# Edits to an antibody Fv against a RelE/ParE family toxin

The target is a type II toxin-antitoxin system RelE/ParE family toxin.

Target sequence: MTYKLVVSDEVKKQLKKMDKHVGLMLAKDIKKRLDGLNNPRQFGKALTGQYKGLWRYRVGNYRVICDIVDNEMIILALEVGHRKEIYKR

Starting Fv, with heavy chain (HC) and light chain (LC) each numbered sequentially: VH: QVQLVQSGAEVKKPGASVKVSCKASGYRVTISAIHWVRQAPGQGLEWVGWIQFFRGSSFYAQKFRGRVTMTRDTSISTAYMELSRLRSDDTAVYYCARFPGEGFSDEDKEAPWGRGTLVTVSS VL: QAVLTQPPSVSGAPGQRVTISCTGSSSNIGAGSSVHWYQQLPGTAPKLLIYENNNRASGVPDRFSGSKSGTSASLAITGLQAEDEADYYCQSNDPSLNVDVFGGGTQLTVL

Modelled complex:
Amino acid sequence: MTYKLVVSDEVKKQLKKMDKHVGLMLAKDIKKRLDGLNNPRQFGKALTGQYKGLWRYRVGNYRVICDIVDNEMIILALEVGHRKEIYKR
Amino acid sequence: QVQLVQSGAEVKKPGASVKVSCKASGYRVTISAIHWVRQAPGQGLEWVGWIQFFRGSSFYAQKFRGRVTMTRDTSISTAYMELSRLRSDDTAVYYCARFPGEGFSDEDKEAPWGRGTLVTVSS
Amino acid sequence: QAVLTQPPSVSGAPGQRVTISCTGSSSNIGAGSSVHWYQQLPGTAPKLLIYENNNRASGVPDRFSGSKSGTSASLAITGLQAEDEADYYCQSNDPSLNVDVFGGGTQLTVL
């Protein structure tokens, strides 16, 4: 009774564009955080406005936007991004 | 550069249906939602519902359930709102809009509205 | 009846400060939901002024500011100018009903 993480082609592309070590570690961290959850909504934030219907998870300094597909028991990672450019603050 | 371009004004008789389009450009629509809001003459803003581009998920204000259907075509970045069994009190300007929402950062400050589509329902 | 309550009208002379209140409930603003503010000039679509309670949208002068406390929010306009004459709407959401909600609107008159 757990949700399986599925990574979209867009997230795969984003991870490939990162520094090789960072991308590999982030992929592992996303899987560790999200794969196999039995209550994925408990650990995520329901988004509003232009992201209505989607969910966001924190993975280190990154955020992962997901669609929760209940009838397939899937957490679909749609995009990953850095929370913000911290050094500019 | 972020724009929502709506279809033109419509005149309908009671009992008919109307389908309004909203084409988005200048941003990535694949995981975004479009909201629909109407404004009757001399009245305030009334939220109708939203549609999410990715899987076409939608949610409607209770007042419109059973009469409104929202769809989208991702290949042309266009959302649609169809309102059926029109009544004279459905006469309004119908707006599509992008609402503010934090995704990865505070950078999503643009919340454009379409210019609106006047739908007039008269016999 | 609008879910969020705004005064129907407010007025001020050029250069003065005016405020527009937006009163919600424990189910929307009081549940921690953000408040957005829009300006609507006659015959035009609404335009975002303030998002996420107190952030100005791009191109909005710093004489516009927003705040939120408890179940209410406020839009303040200082240095009032003739071009500020418009209708103003607040917006929030009710997560328990999964709906977005608007205030009834406030007509600002510059005297």

All structures and binding effects described here are computed predictions, not laboratory measurements.

Round 1. HC Q52V is predicted to make the binder far less potent than the starting design, the first parent sequence. HC Q52 hydrogen-bonds to the backbone of target K52 and rests against target L54. Valine is shorter and cannot form that bond, a possible cause, though the variant yields no reliable complex to inspect.

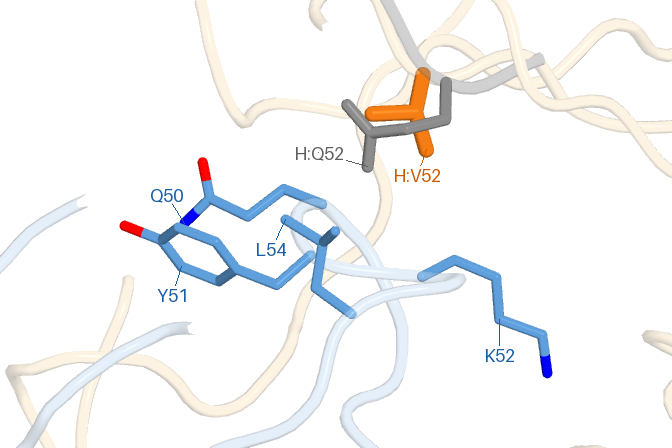
HC Q52V near target Q50, Y51, K52 and L54, with the old side chain gray, the new one orange and target residues blue. Throughout, dashed lines are the polar contacts of just the one model drawn; the text follows the consensus of the predictions, so the two can differ.

Round 2. The complex bearing HC S57R+K109A is predicted to be tighter, and this becomes the parent sequence. HC S57 has no stable partner, whereas arginine reaches the backbone of target G53 and forms a salt bridge with target D67. HC position 109 makes little contact either way. Elsewhere, HC E102 pairs with target R63 and LC N98 hydrogen-bonds to target K52, while HC D108 loses its bond to target Q50.

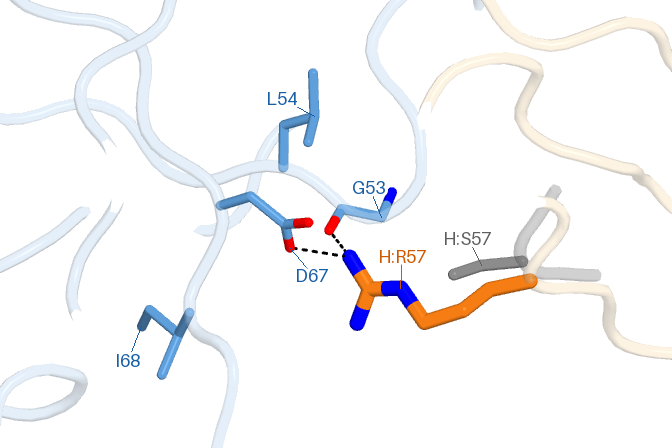
HC S57R beside target G53, L54, D67 and I68.

Round 3. With HC R98K+G101P, the binder is expected to hold the target far less firmly. Lysine preserves the contacts of HC R98 with target Q50. Proline lies against target Q50 and Y51 but gives up glycine's backbone hydrogen bond to Q50, and HC E102 loses salt bridges to target K45 and R56. The rigid ring may distort CDR-H3, although the edits are not separated here.

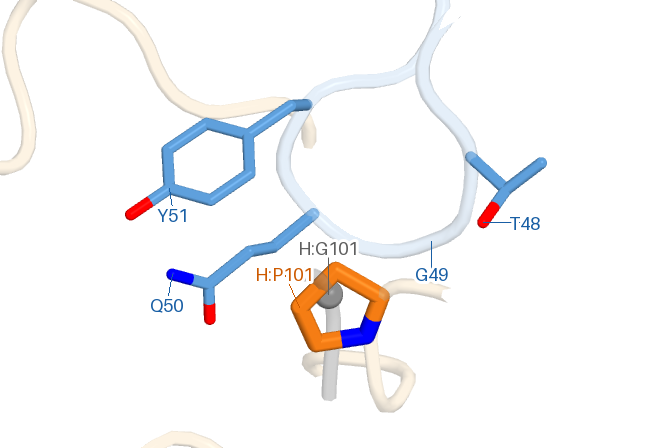
HC G101P beside target T48, G49, Q50 and Y51.

Round 4. With HC S32L+S105I in place, predicted binding is worse. Leucine only grazes target Q50, as serine does, and isoleucine loses the light contact of HC S105 with a charged patch including target R63 and R83. The links from HC E102 to target R63 and from HC G103 to target R56 also disappear, suggesting a shifted CDR-H3.

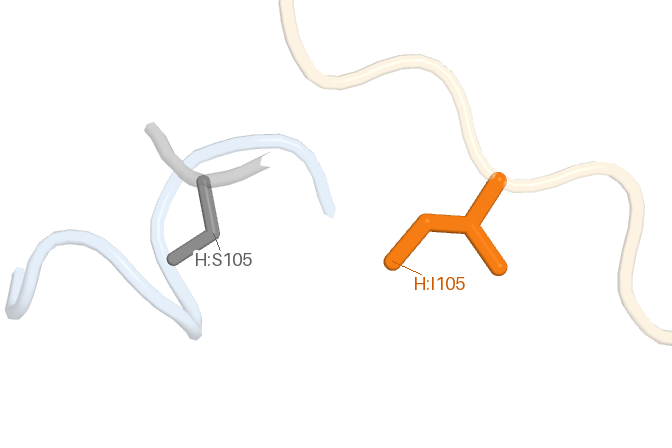
HC S105I, with the old binder laid onto the new pose and no target residue near enough to draw.

Round 5. HC Q52N+G103F seems to hurt predicted binding. Asparagine hydrogen-bonds to the backbone of target K52, which glutamine only brushes in this parent sequence. Phenylalanine gains little contact while losing glycine's backbone bond to target R56, and HC F104 slips off target E79 and V80. The loop may have no room for the added bulk.

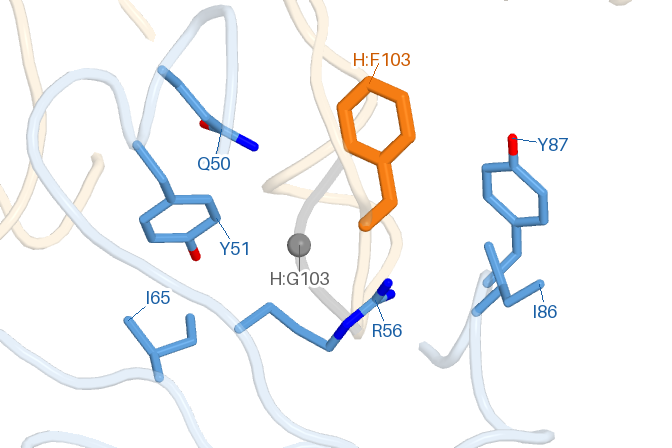
HC G103F among target Q50, Y51, R56, I65 and I86.

Round 6. HC R57I is modelled as a worse binder. Isoleucine replaces neither the salt bridge to target D67 nor the bond to the target G53 backbone. No other contact changes, which supports a contribution from the arginine in round 2.

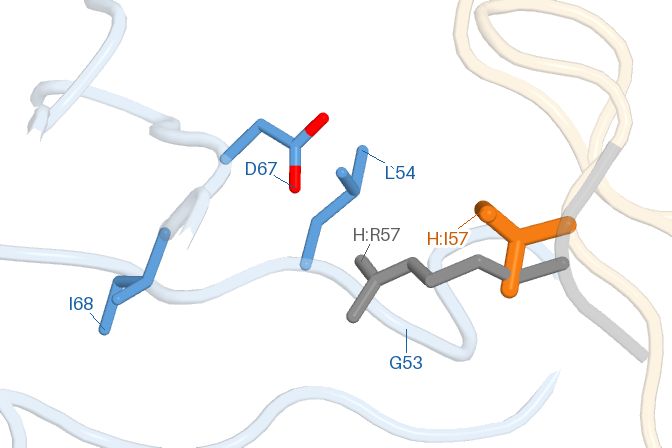
HC R57I beside target G53, L54, D67 and I68.

Round 7. HC P100H+F104Y is predicted to leave the binder less potent than the parent sequence. Histidine, like proline, only skims target G49 and Q50. Tyrosine stays against target R63 and I65 and adds Y51, but leaves target E79, V80 and G81. LC D100 gains a salt bridge to target K52, while HC E102 loses those to target R56 and R63.

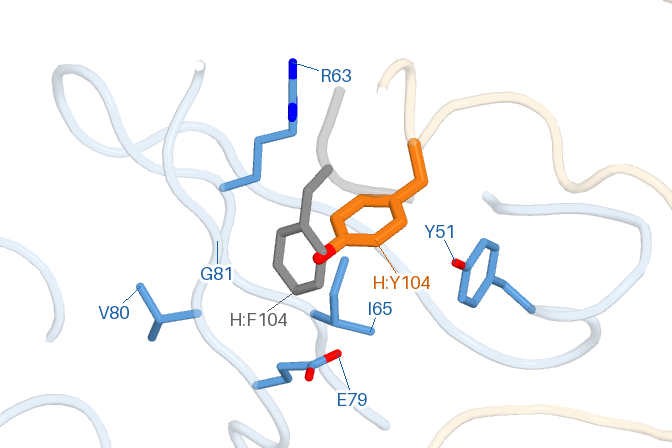
HC F104Y among target Y51, R63, I65, E79, V80 and G81.

Round 8. The complex bearing HC G101L is expected to be far looser. In the parent sequence, glycine bonds through its backbone to target Q50. Leucine plausibly crowds this close approach, but the variant cannot be placed reliably, so its contacts are unknown.

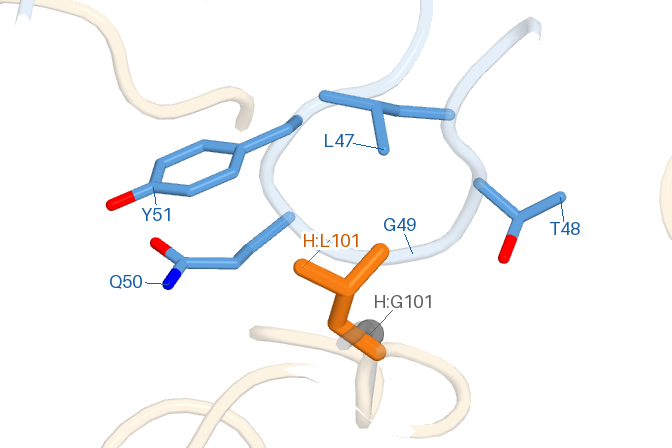
HC G101L beside target residues L47 to Y51.

Round 9. With HC G103D, the modelled binder holds the target much less firmly. Despite the nearby target arginines, aspartate finds no lasting partner, and the backbone bond to target R56 is lost. HC E102 parts from target R63, and HC F104 again leaves target E79 and V80. Together with round 5, this suggests that the loop needs glycine's small size or flexibility.

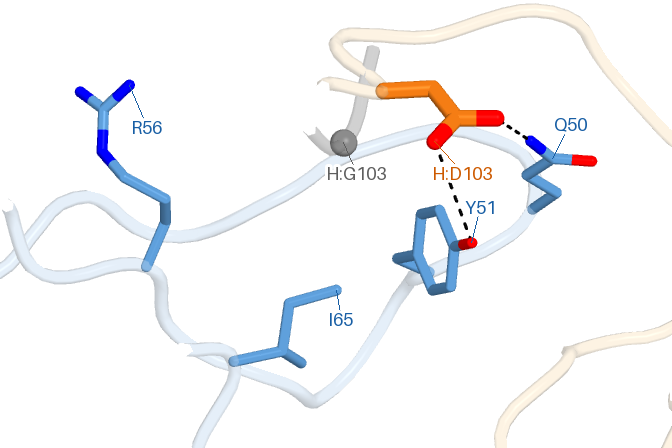
HC G103D near target Q50, Y51, R56 and I65.

Round 10. With HC R57S+G101S in place, binding is computed to be worse. HC S57 gives up arginine's contacts with target G53 and D67. HC S101 bonds to the target T48 backbone and touches target G49 and Y51, but glycine's bond to target Q50 goes, as does that from HC G103 to target R56. Either edit could contribute.

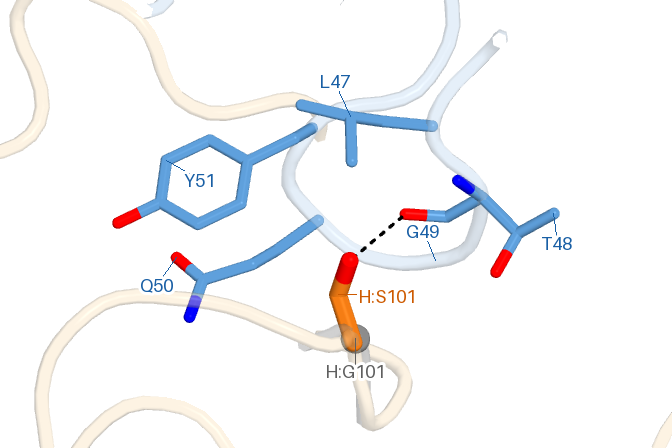
HC G101S beside target residues L47 to Y51.

Round 11. HC F104Y alone seems to hurt predicted binding greatly. Phenylalanine lies across target strand residues R63, I65, E79, V80 and G81, whereas tyrosine retains only R63 and loses the backbone bond to it. The added hydroxyl probably fits this snug site poorly. The contacts do not clearly explain why the loss in round 7 is smaller.

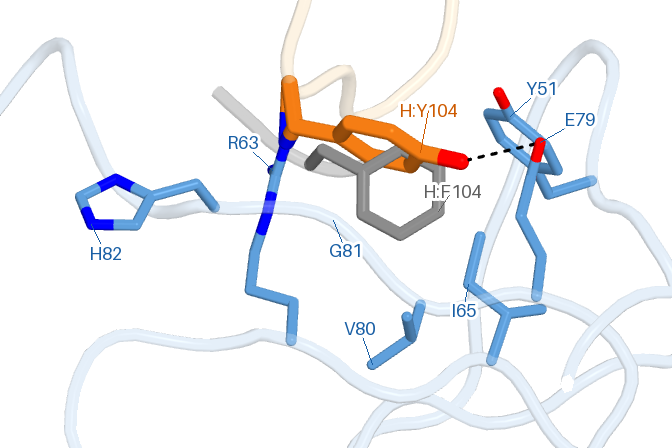
HC F104Y among target Y51, R63, I65 and E79 to H82.

Round 12. HC R57K+E102D gives what is predicted to be a worse binder. Both edits conserve charge, yet lysine holds neither target G53 nor D67. Glutamate pairs with target K45, R56 and R63, while the shorter aspartate reaches only K45. Reach and shape appear to matter as well as charge.

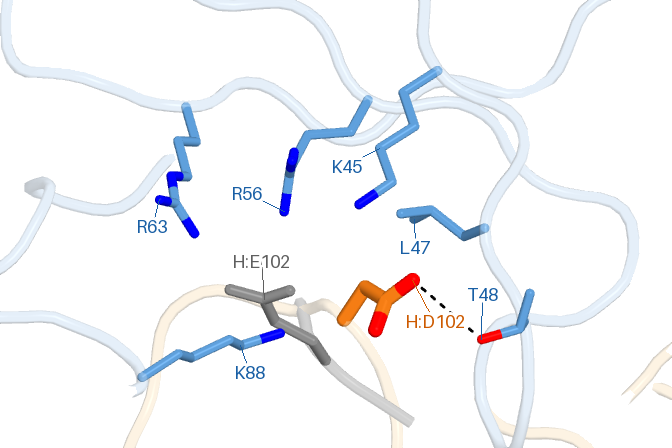
HC E102D near target K45, T48, R56 and R63.

Round 13. HC H35N+R57N is expected to render the binder less potent. HC N35 loses histidine's hydrogen bond to the target G49 backbone, and HC N57 loses arginine's bonds to target G53 and D67. Asparagine may be too short at both sites, though their shares of the loss are unknown.

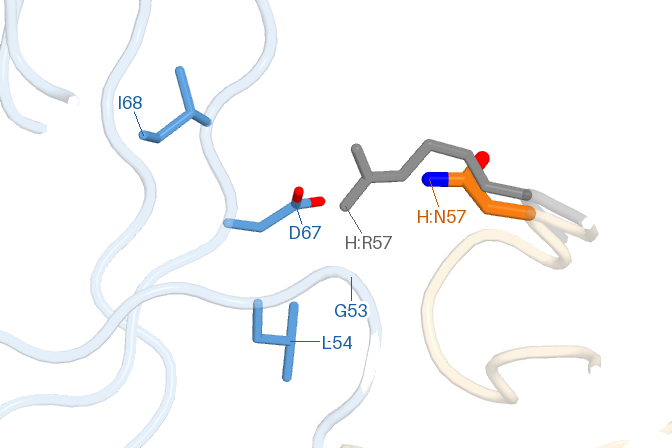
HC R57N beside target G53, L54, D67 and I68.

Round 14. The complex bearing HC R55L+F99I is predicted to be much looser. In the parent sequence, HC R55 pairs with target D67 and touches V69, while HC F99 covers target G49 and bonds backbone to backbone with Q50. Removing a polar partner and an aromatic ring could each be costly, but there is no dependable model of the new contacts.

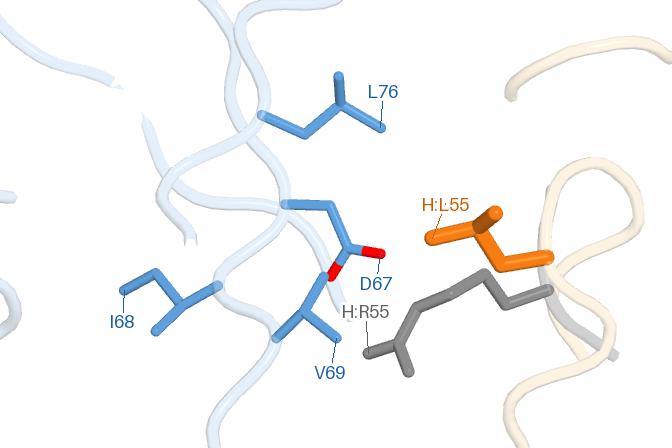
HC R55L near target D67, I68, V69 and L76.

Round 15. With HC S32K, the binder is predicted to hold the target more firmly, and the edit joins the parent sequence. Serine scarcely reaches target Q50, whereas lysine lies along target Q50 and Y51. No new salt bridge appears, so the gain plausibly comes from packing by the long side chain.

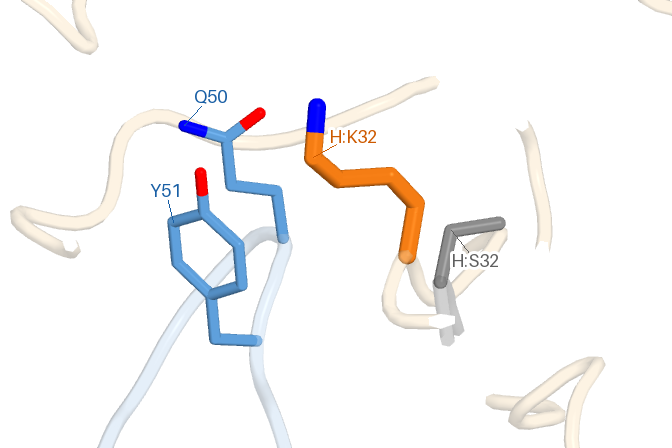
HC S32K beside target Q50 and Y51.

Round 16. With HC G101S in place, modelled binding is far worse. Serine again exchanges the bond to target Q50 for one to the target T48 backbone. HC R98, E102 and G103 lose bonds to target Q50, R63 and R56, respectively. Even a small side chain here appears to unsettle the loop.

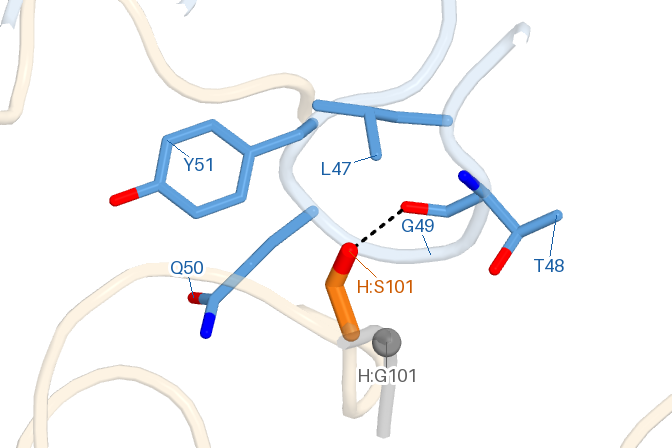
HC G101S with target L47, T48, G49, Q50 and Y51.

Round 17. HC R98L seems to matter little for predicted binding, and the parent sequence stays. Leucine still touches target Q50 but cannot hydrogen-bond to it, and HC G101 also loses its bond there. New bonds from HC K32 to target Q50 and Y51 may compensate.

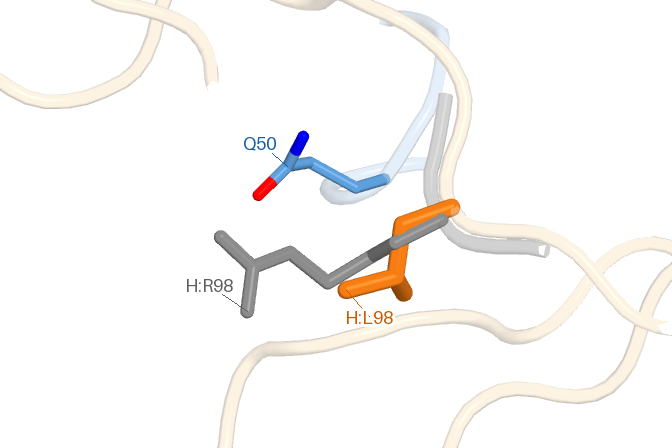
HC R98L beside target Q50.

Round 18. HC R55N+R98L is modelled as a better binder, and both edits are kept. Asparagine replaces the salt bridge to target D67 and the contact with V69 by a hydrogen bond and close packing at D67. HC L98 only brushes target Q50, which gains a bond from HC K32. HC Q52 regains its bond to target K52, while HC R57 and F104 lose hydrogen bonds to target G53 and R63, respectively. Since HC R98L alone is neutral, the gain probably comes from HC R55N, at least in this pairing.

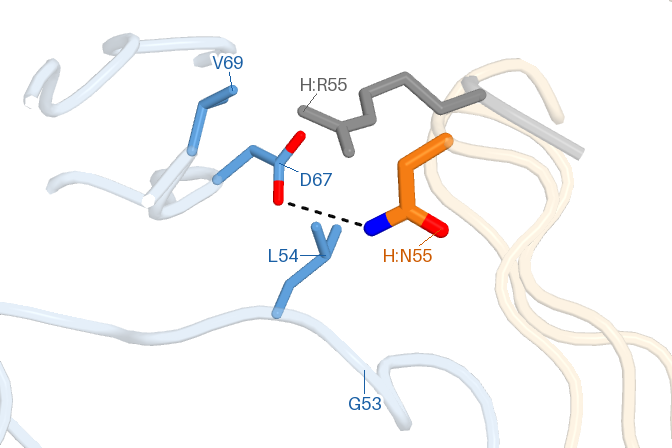
HC R55N near target G53, L54, D67 and V69.

The best design carries HC S32K+R55N+S57R+R98L+K109A. It is predicted to bind far better than the starting design, with a confidently modelled interface.

Final sequence: VH: QVQLVQSGAEVKKPGASVKVSCKASGYRVTIKAIHWVRQAPGQGLEWVGWIQFFNGRSFYAQKFRGRVTMTRDTSISTAYMELSRLRSDDTAVYYCALFPGEGFSDEDAEAPWGRGTLVTVSS VL: QAVLTQPPSVSGAPGQRVTISCTGSSSNIGAGSSVHWYQQLPGTAPKLLIYENNNRASGVPDRFSGSKSGTSASLAITGLQAEDEADYYCQSNDPSLNVDVFGGGTQLTVL

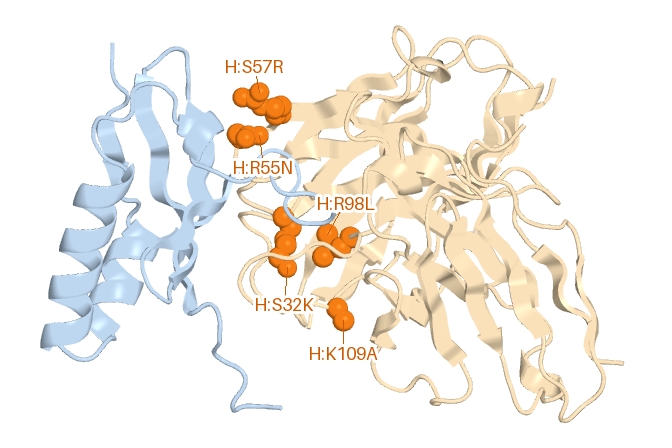
The whole final complex, with the target pale blue, the binder pale orange and side chains that differ from the start as orange spheres.

The predictions favor a binder that follows the target's G49 to L54 loop closely and covers the adjacent strands. On the loop, HC A33 and F99 supply backbone bonds, HC H35, HC Q52 and LC N98 supply polar side chains, HC W50 adds an aromatic face, and a long lysine suits HC position 32. On the strands, they favor hydrophobic HC I31, F54 and F104. Charged patches take long complementary partners: HC R28 for target E10 and E79, and HC E102 for target K45, R56 and R63. Near target D67, they favor asparagine at HC 55 and arginine at HC 57, although that arginine is not among the final design's main contacts. They disfavor replacing HC G101 or G103, adding a hydroxyl to HC F104, and assuming that a shorter residue of the same charge will keep a salt bridge.